# A nanobody against the sulfurtransferase TusE

The binder covers a mostly helical surface of TusE, a sulfurtransferase from Clostridia. Small nonpolar and aromatic side chains lie there among lysines, arginines, glutamines and a glutamate.

Target sequence: MLPPVEQREAIKAKAEQRGINLTEDHWRLIEVSYAYYQKHQTICTLRKLIKLSGLEKKRIYQLFPGNPIGEISQITGLPMPKEC

The starting binder is a nanobody of 118 residues: QVQLVESGGGLVQAGGSLRLSCAASRSTFGILLWGWYRQAPGKQRELVADIWDNGVTDYADSVKGRFTIARDNAKNTAYLQMNSLKPEDTAVYYCNAFLRGPLGNALWGQGTQVTVSS

Modelled complex:
């Protein structure tokens, strides 16, 4: 497993390839998603992300337009649930 | 370097109470998520309770109503208040913390024994 510093740099690079410059609010969402996955072995839903991050839905969509959970999955490598 | 130190375990009679503590050394980053886990002999480690930095909590069904997790951010400490203890609660209890900042900063304590006698 790569060290955390290299993992963070990889996430930043993938986000930049997708046109996203990571801010503190982006990292808040990423860290919550990562911790949630470590605990539950599934990426958190949008409803959980709102509750655990403390960020409003509108803000989350501003940070990750379109499909926030999908964007977070893409830049972090955290797997999406296959079915419902 | 951050370390977690558990305390407060011991022997207690059924129906009694214990309060576990877990302190993080030298942490200036803050703790995103505190967790308490337990492992009885011959069993898998299981989540008992966790608490996020915004106060959101979760509990295993087997401890709901009896255990309470809390955190004191100023002291970088988490607590597990265990009331109405049962012999089935006998286990080694571990604290776990996810640090804020770089991904992968999860830490585990060494564990503290809790023994509940009938």
């Amino acid at each position: 497993m790569l060290p955390p510093v290299e993992q963070r740099e990889a996430i930043k690079a993938k986000a930049e390839q997708r046109g996203i410059n990571l801010t503190e609010d982006h990292w808040r969402l990423i860290e919550v998603s990562y911790a949630y996955y470590q605990k539950h072995q599934t990426i958190c839903t949008l409803r959980k992300l709102i509750k655990l991050s403390g960020l409003e839905k509108k803000r989350i969509y501003q940070l990750f337009p379109g499909n926030p959970i999908g964007e977070i999955s893409q830049i972090t490598g955290l797997p999406m649930p296959k079915e419902c | 370097q951050v370390q977690l130190v558990e305390s407060g375990g011991g022997l207690v009679q059924a129906g009694g109470s214990l309060r576990l503590s877990c302190a993080a050394s030298r942490s200036t980053f803050g703790i995103l998520l505190w967790g308490w886990y337990r492992q009885a002999p011959g069993k898998q480690r299981e989540l008992v309770a966790d608490i996020w930095d915004n106060g959101v909590t979760d509990y295993a069904d087997s401890v709901k109503g009896r255990f309470t997790i809390a955190r004191d951010n100023a002291k970088n400490t988490a607590y597990l208040q265990m009331n109405s203890l049962k012999p089935e609660d006998t286990a080694v209890y571990y604290c776990n913390a996810f640090l804020r900042g770089p991904l992968g900063n999860a830490l585990w304590g060494q564990g503290t024994q809790v023994t509940v006698s009938s």

Numbering runs sequentially along each chain rather than following an antibody scheme, and CDR1, CDR2 and CDR3 are the nanobody's variable loops. All structures and outcomes here are computed predictions, untested by experiment. Every substitution is in the binder, and each mutant is built on and compared with the best design so far.

## F98W

Problem: What happens when F98W enlarges an aromatic side chain in CDR3?

Solution: The mutant is a poorer predicted binder and is dropped. Tryptophan rests on target A35 and Q38, just as phenylalanine does, while binder L103 loses its packing against target E31. The larger ring gains no partner and may disturb the loop.

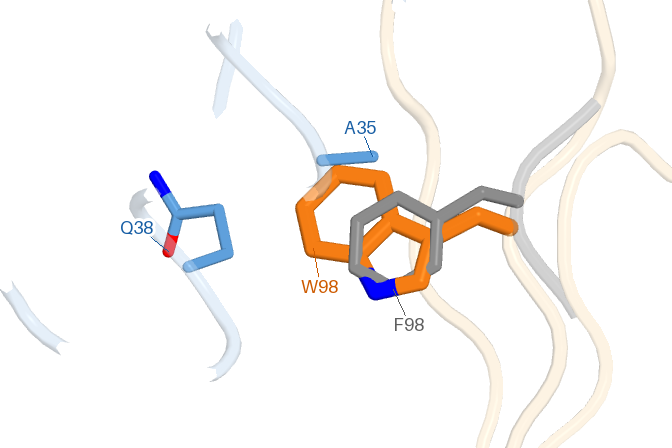
F98W beside target A35 and Q38, with the old side chain gray, the new one orange and target residues blue. These views use one predicted model apiece and draw its polar contacts as dashes; only those that persist from model to model count as bonds in the text.

## N54W

Problem: How does the design fare with N54W in CDR2?

Solution: This is a large predicted loss, so asparagine stays. Binder N54 hydrogen-bonds to the backbone of target K51 and L52, whereas the mutant cannot be placed reliably on the target. Tryptophan may be too bulky for this spot.

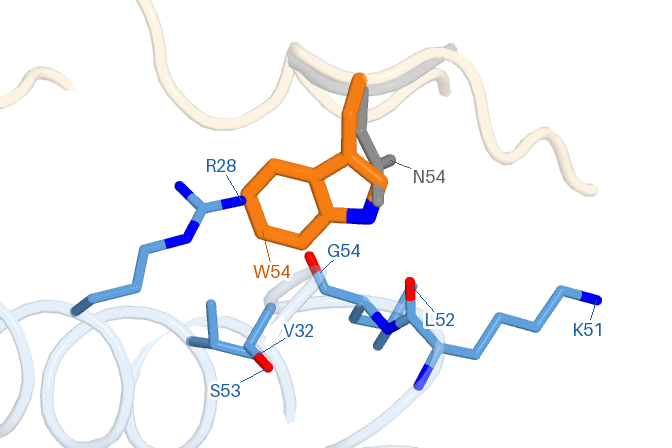
N54W overlaid on the earlier pose, near target R28, V32, K51, L52, S53 and G54.

## L32H/D50Q/R100W

Problem: What comes of L32H/D50Q/R100W, one substitution in each CDR?

Solution: The mutant is a far poorer predicted binder and is discarded. Beforehand, binder L32 packs against target E31, and D50 forms a salt bridge with target K39. Binder R100 pairs with target E31 but also lies near the like-charged target R28. The mutant has no dependable pose. Removing two salt bridges could be costly, though no single substitution can be blamed.

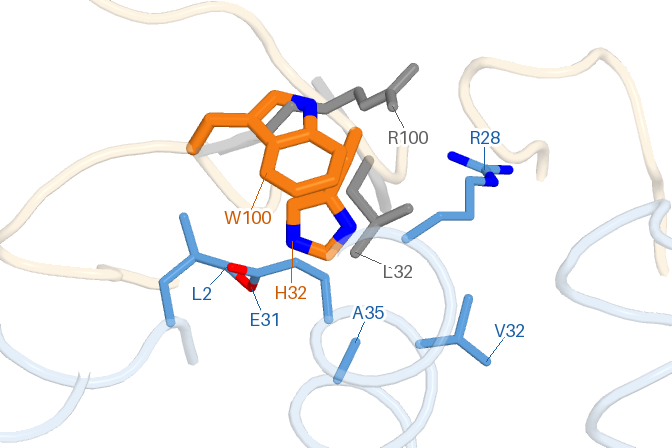
R100W and L32H with target L2, R28, E31, V32 and A35.

## A106P

Problem: What does A106P do in CDR3?

Solution: It brings a predicted gain and is carried forward. Alanine makes no lasting contact with the target, while proline just grazes target Q38. So faint a contact explains little, although the ring may help by restricting the backbone or adding nonpolar surface.

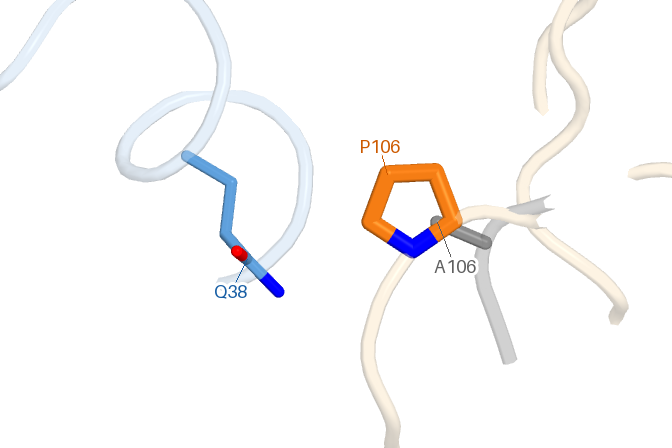
A106P next to target Q38.

## T28V

Problem: How does T28V, which swaps a hydroxyl for a methyl in CDR1, affect the design?

Solution: Predicted binding is essentially unchanged, and threonine stays. Neither side chain holds a contact with the target. Elsewhere, binder P102 settles against target P4, without evident benefit.

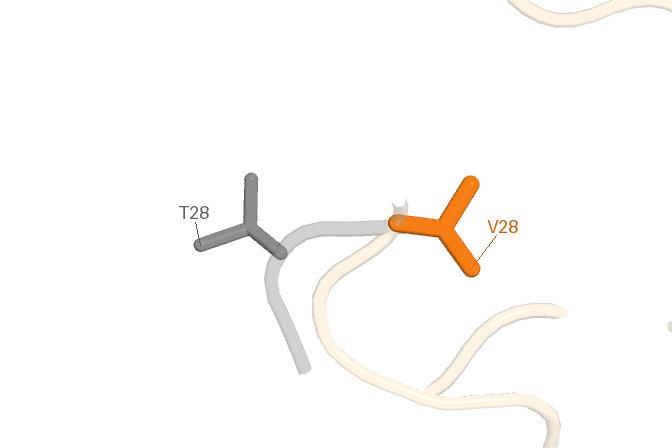
T28V, with the old binder overlaid on the new pose and no target residue near enough to draw.

## F98I/R100L/P102S

Problem: What is the result of F98I/R100L/P102S, all in CDR3?

Solution: The mutant is a better predicted binder and becomes the best design so far. Isoleucine keeps phenylalanine's packing on target A35 and Q38. Leucine only brushes target R28 and E31, giving up arginine's salt bridge to E31 along with its unfavorable closeness to R28. Serine lightly touches target E31, where proline grazed target P4.

Nearby, binder L103 gains packing on target Q7 and a backbone hydrogen bond to target E31, and binder P106 now rests against target Q38. Binder G101 loses a backbone hydrogen bond to target R8. Relieved repulsion and a better-seated loop are plausible causes, but the credit belongs to the set.

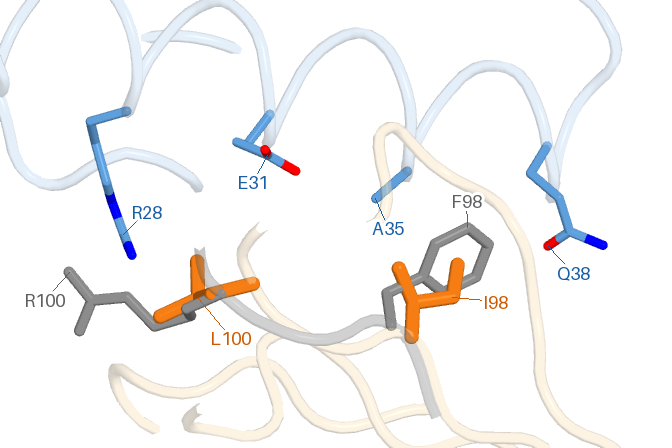
F98I and R100L with target R28, E31, A35 and Q38.

## F29S

Problem: What follows when F29S removes an aromatic ring from CDR1?

Solution: The prediction hardly moves, and phenylalanine is retained. Neither residue makes a steady contact with the target in this design, so there appears to be little to lose.

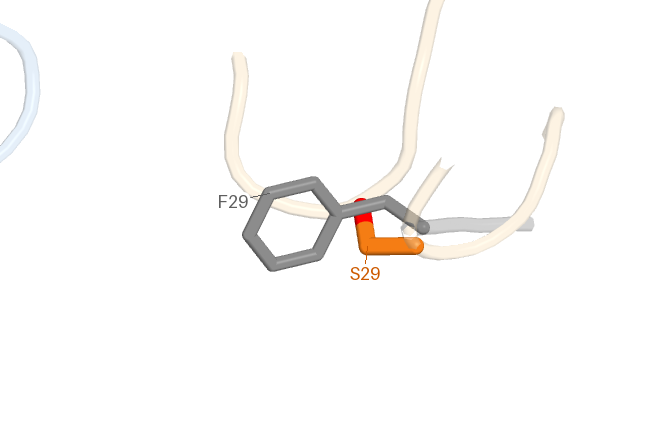
F29S, with no target residue close enough to show.

## N54H

Problem: How does N54H in CDR2 compare with the best design so far?

Solution: The two are about level in predicted binding, so N54 stays. Histidine gives up the hydrogen bonds to the backbone of target K51 and L52 and leans on target R28 instead. Those bonds seem replaceable, which suggests that size was tryptophan's difficulty here.

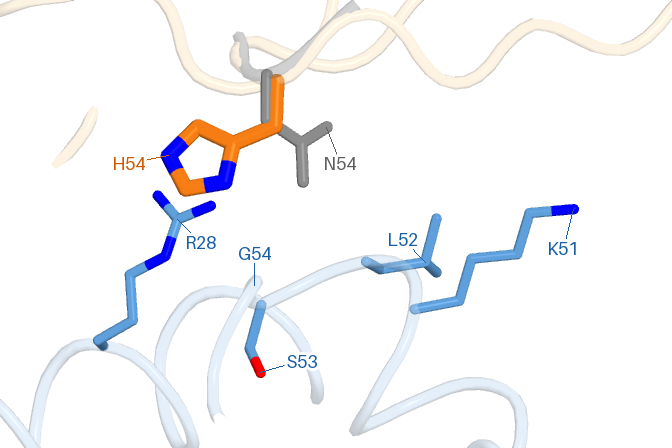
N54H among target R28, K51, L52, S53 and G54.

## L32I/G101D/G104S

Problem: What happens with L32I/G101D/G104S, spanning CDR1 and CDR3?

Solution: A large predicted loss results, and the mutant is dropped. Isoleucine keeps leucine's contacts with target E31 and V32 and adds A35. Binder G101 has a backbone hydrogen bond to target E31, but aspartate merely grazes target P4. The light contacts at binder position 104 move from target E31, Y34, A35 and Q38 to P4, E6, Y34 and Q38.

The pose shifts, and binder L103 loses its packing on target Q7 and R8 and its backbone bond to target E31. The loop may need its glycines' flexibility, or aspartate may be repelled by that glutamate; this mutant cannot separate the causes.

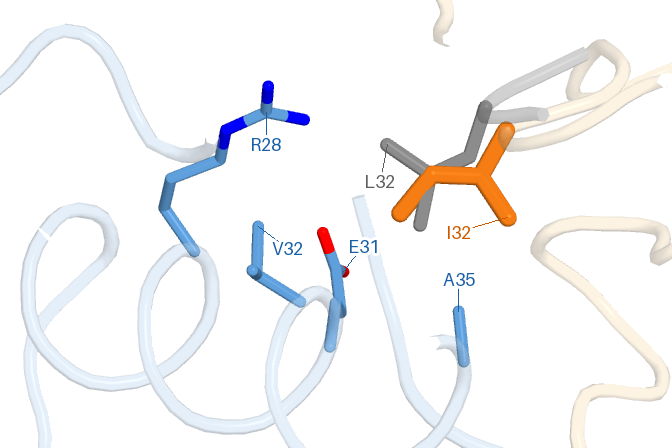
L32I with target R28, E31, V32 and A35.

## L103H

Problem: What is the effect of L103H, a polar ring in place of a CDR3 leucine?

Solution: The mutant is a poorer predicted binder, so leucine stays. Leucine packs on target Q7, R8 and Y34. Histidine trades R8 for P4, keeps the backbone bond to target E31, and adds hydrogen bonds to E31 and the backbone of P4. Binder S102 also gains a backbone bond to target E31. The contacts alone do not explain the loss; perhaps the new bonds fail to repay the cost of stripping water from polar groups.

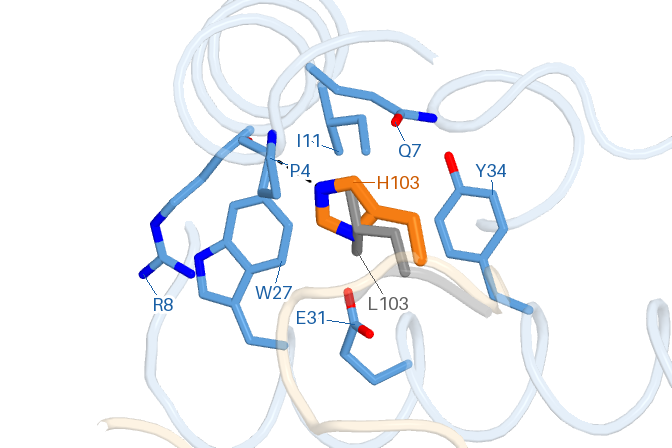
L103H among target P4, Q7, R8, I11, W27, E31 and Y34.

## D53V/S102A/G104Q

Problem: How does the design respond to D53V/S102A/G104Q in CDR2 and CDR3?

Solution: Predicted binding falls sharply, and none of these substitutions is kept. Beforehand, binder D53 forms a salt bridge with target R28, while S102 and G104 lightly touch target E31, the glycine also brushing target Y34, A35 and Q38. No reliable pose emerges for the mutant. The lost charge and crowding at position 104 are both possible reasons.

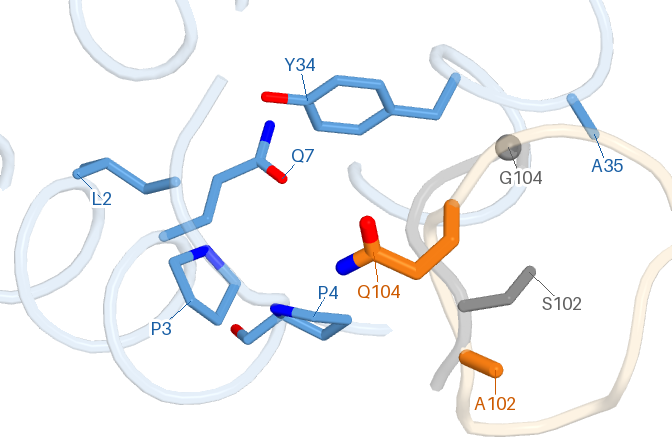
G104Q and S102A overlaid on the earlier pose, near target L2, P3, P4, Q7, Y34 and A35.

## P106V

Problem: What does P106V do in CDR3?

Solution: It makes little difference to the prediction, and proline stays. Valine packs on target Q38 as proline does. A compact nonpolar side chain seems sufficient here, with no special need for the ring.

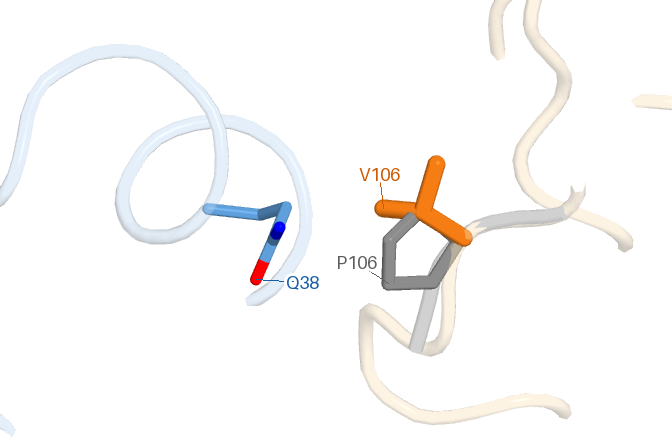
P106V beside target Q38.

## D53S

Problem: What comes of D53S, which removes a negative charge from CDR2?

Solution: The result is a predicted loss, so aspartate is kept. The salt bridge to target R28 disappears, and serine finds no steady partner. Binder L103 also exchanges packing on target R8 for P3. The charge pair probably matters, which fits the loss in the mutant containing D53V.

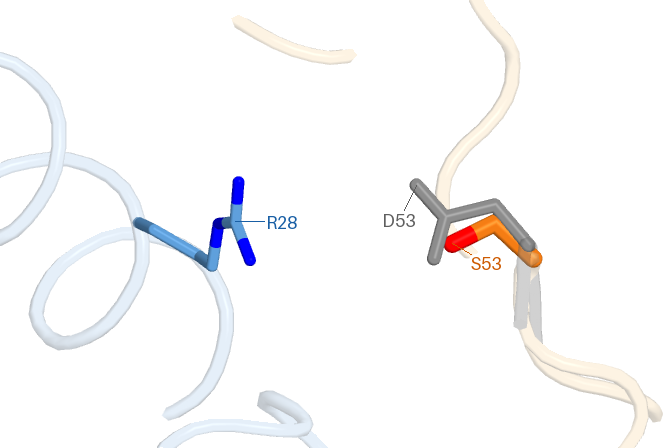
D53S near target R28.

## L33N

Problem: How does L33N, a nonpolar-to-polar substitution in CDR1, fare?

Solution: This mutant is a better predicted binder and becomes the best design so far. Leucine only packs against target K39, while asparagine both packs and hydrogen-bonds with it. The amide oxygen likely gives the lysine's charged tip a partner that leucine cannot supply.

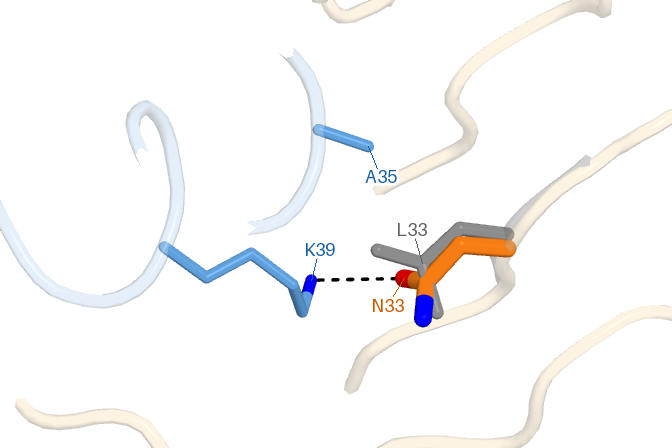
L33N with target A35 and K39.

## W52Y/I98F/G104L

Problem: What is the outcome of W52Y/I98F/G104L in CDR2 and CDR3?

Solution: The mutant is a much poorer predicted binder and is set aside. Binder W52 spans target V32, A35, Y36 and L52, but tyrosine reaches only L52. Phenylalanine keeps isoleucine's contacts with target A35 and Q38 and adds K39. Leucine at position 104 packs on target Q7, replacing glycine's light contacts.

Binder L103 loses both target Q7 and its backbone bond to target E31, and binder P106 leaves target Q38. Thinner nonpolar packing and a displaced CDR3 may both contribute.

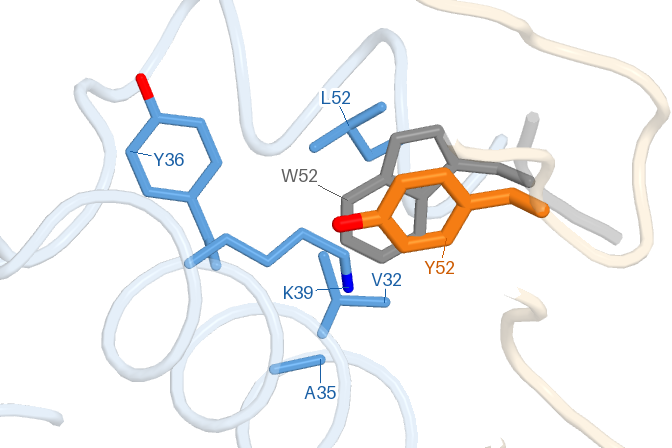
W52Y among target V32, A35, Y36, K39 and L52.

## W52Q

Problem: What happens when W52Q replaces the CDR2 tryptophan with an amide?

Solution: Predicted binding weakens, and tryptophan stays. Glutamine packs on target L52 and hydrogen-bonds to its backbone but, like tyrosine, misses target V32, A35 and Y36. The broad indole ring seems better suited to covering this nonpolar patch.

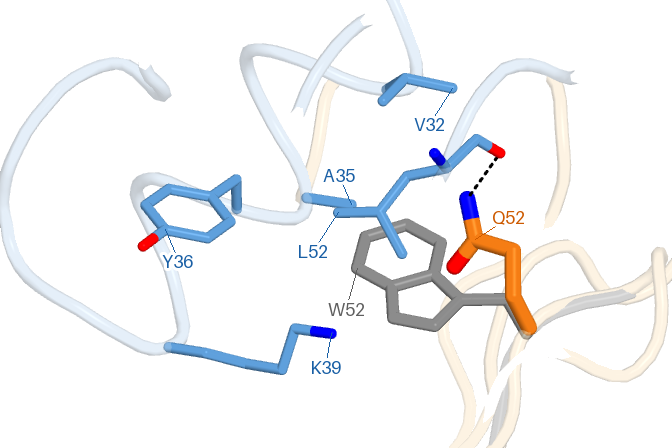
W52Q among target V32, A35, Y36, K39 and L52.

## F29S

Problem: What does F29S do in CDR1 now that the design carries L33N?

Solution: Again there is no clear predicted change, and phenylalanine stays. This time binder F29 packs on target L2, and serine loses that contact, which therefore appears to contribute little.

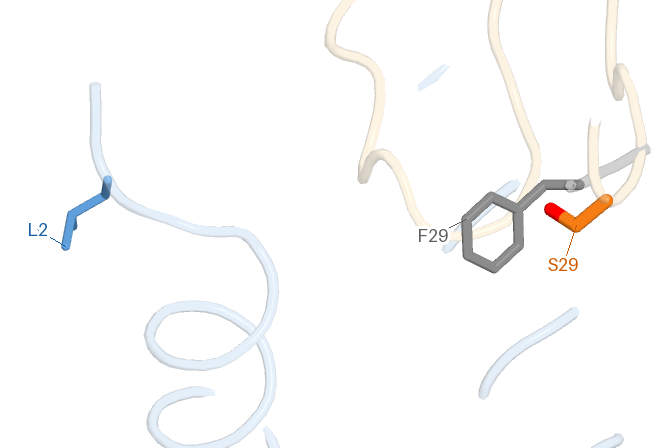
F29S near target L2.

## L33N/F98I/R100L/P102S/A106P

The best design overall carries these five substitutions. It is a far better predicted binder than the starting nanobody, and its interface is modelled with confidence.

Final sequence: QVQLVESGGGLVQAGGSLRLSCAASRSTFGILNWGWYRQAPGKQRELVADIWDNGVTDYADSVKGRFTIARDNAKNTAYLQMNSLKPEDTAVYYCNAILLGSLGNPLWGQGTQVTVSS

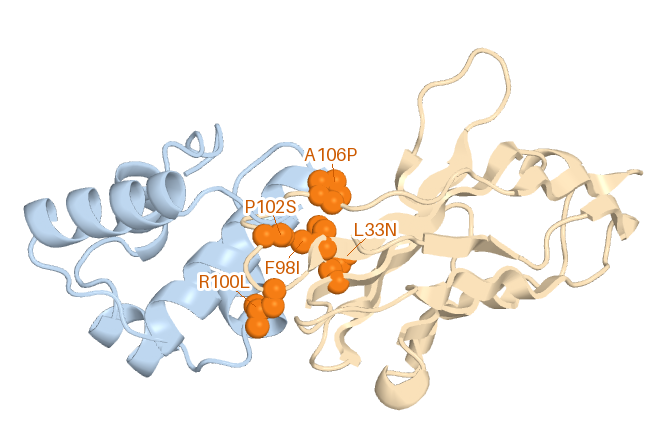
The final complex, with the target pale blue, the binder pale orange and side chains that differ from the start as orange spheres.

## What this target wants from a binder

The predictions favor a broad aromatic side chain at binder position 52, covering target V32, A35, Y36 and L52, and a negative charge at position 53, facing target R28. Target K39 is best served by polar partners: binder N33, Y37 and N96 hydrogen-bond to it, while L47 and D50 pack alongside. Binder L32 and V56 add packing, though neither is tested alone.

In CDR3, the predictions favor moderate nonpolar side chains: I98 against target A35 and Q38, L103 against target P3, Q7 and Y34, and proline or valine at position 106 against target Q38. The backbones of binder G101 and L103 hydrogen-bond to target E31. Keeping glycine at positions 101 and 104 and avoiding a positive charge at 100 look prudent, but that evidence comes only from combined substitutions.

The predictions disfavor tryptophan at binder positions 54 and 98, histidine at 103, and giving up W52 or D53. Extra hydrogen bonds do not by themselves improve predicted binding, and binder positions 28 and 29 appear to matter little.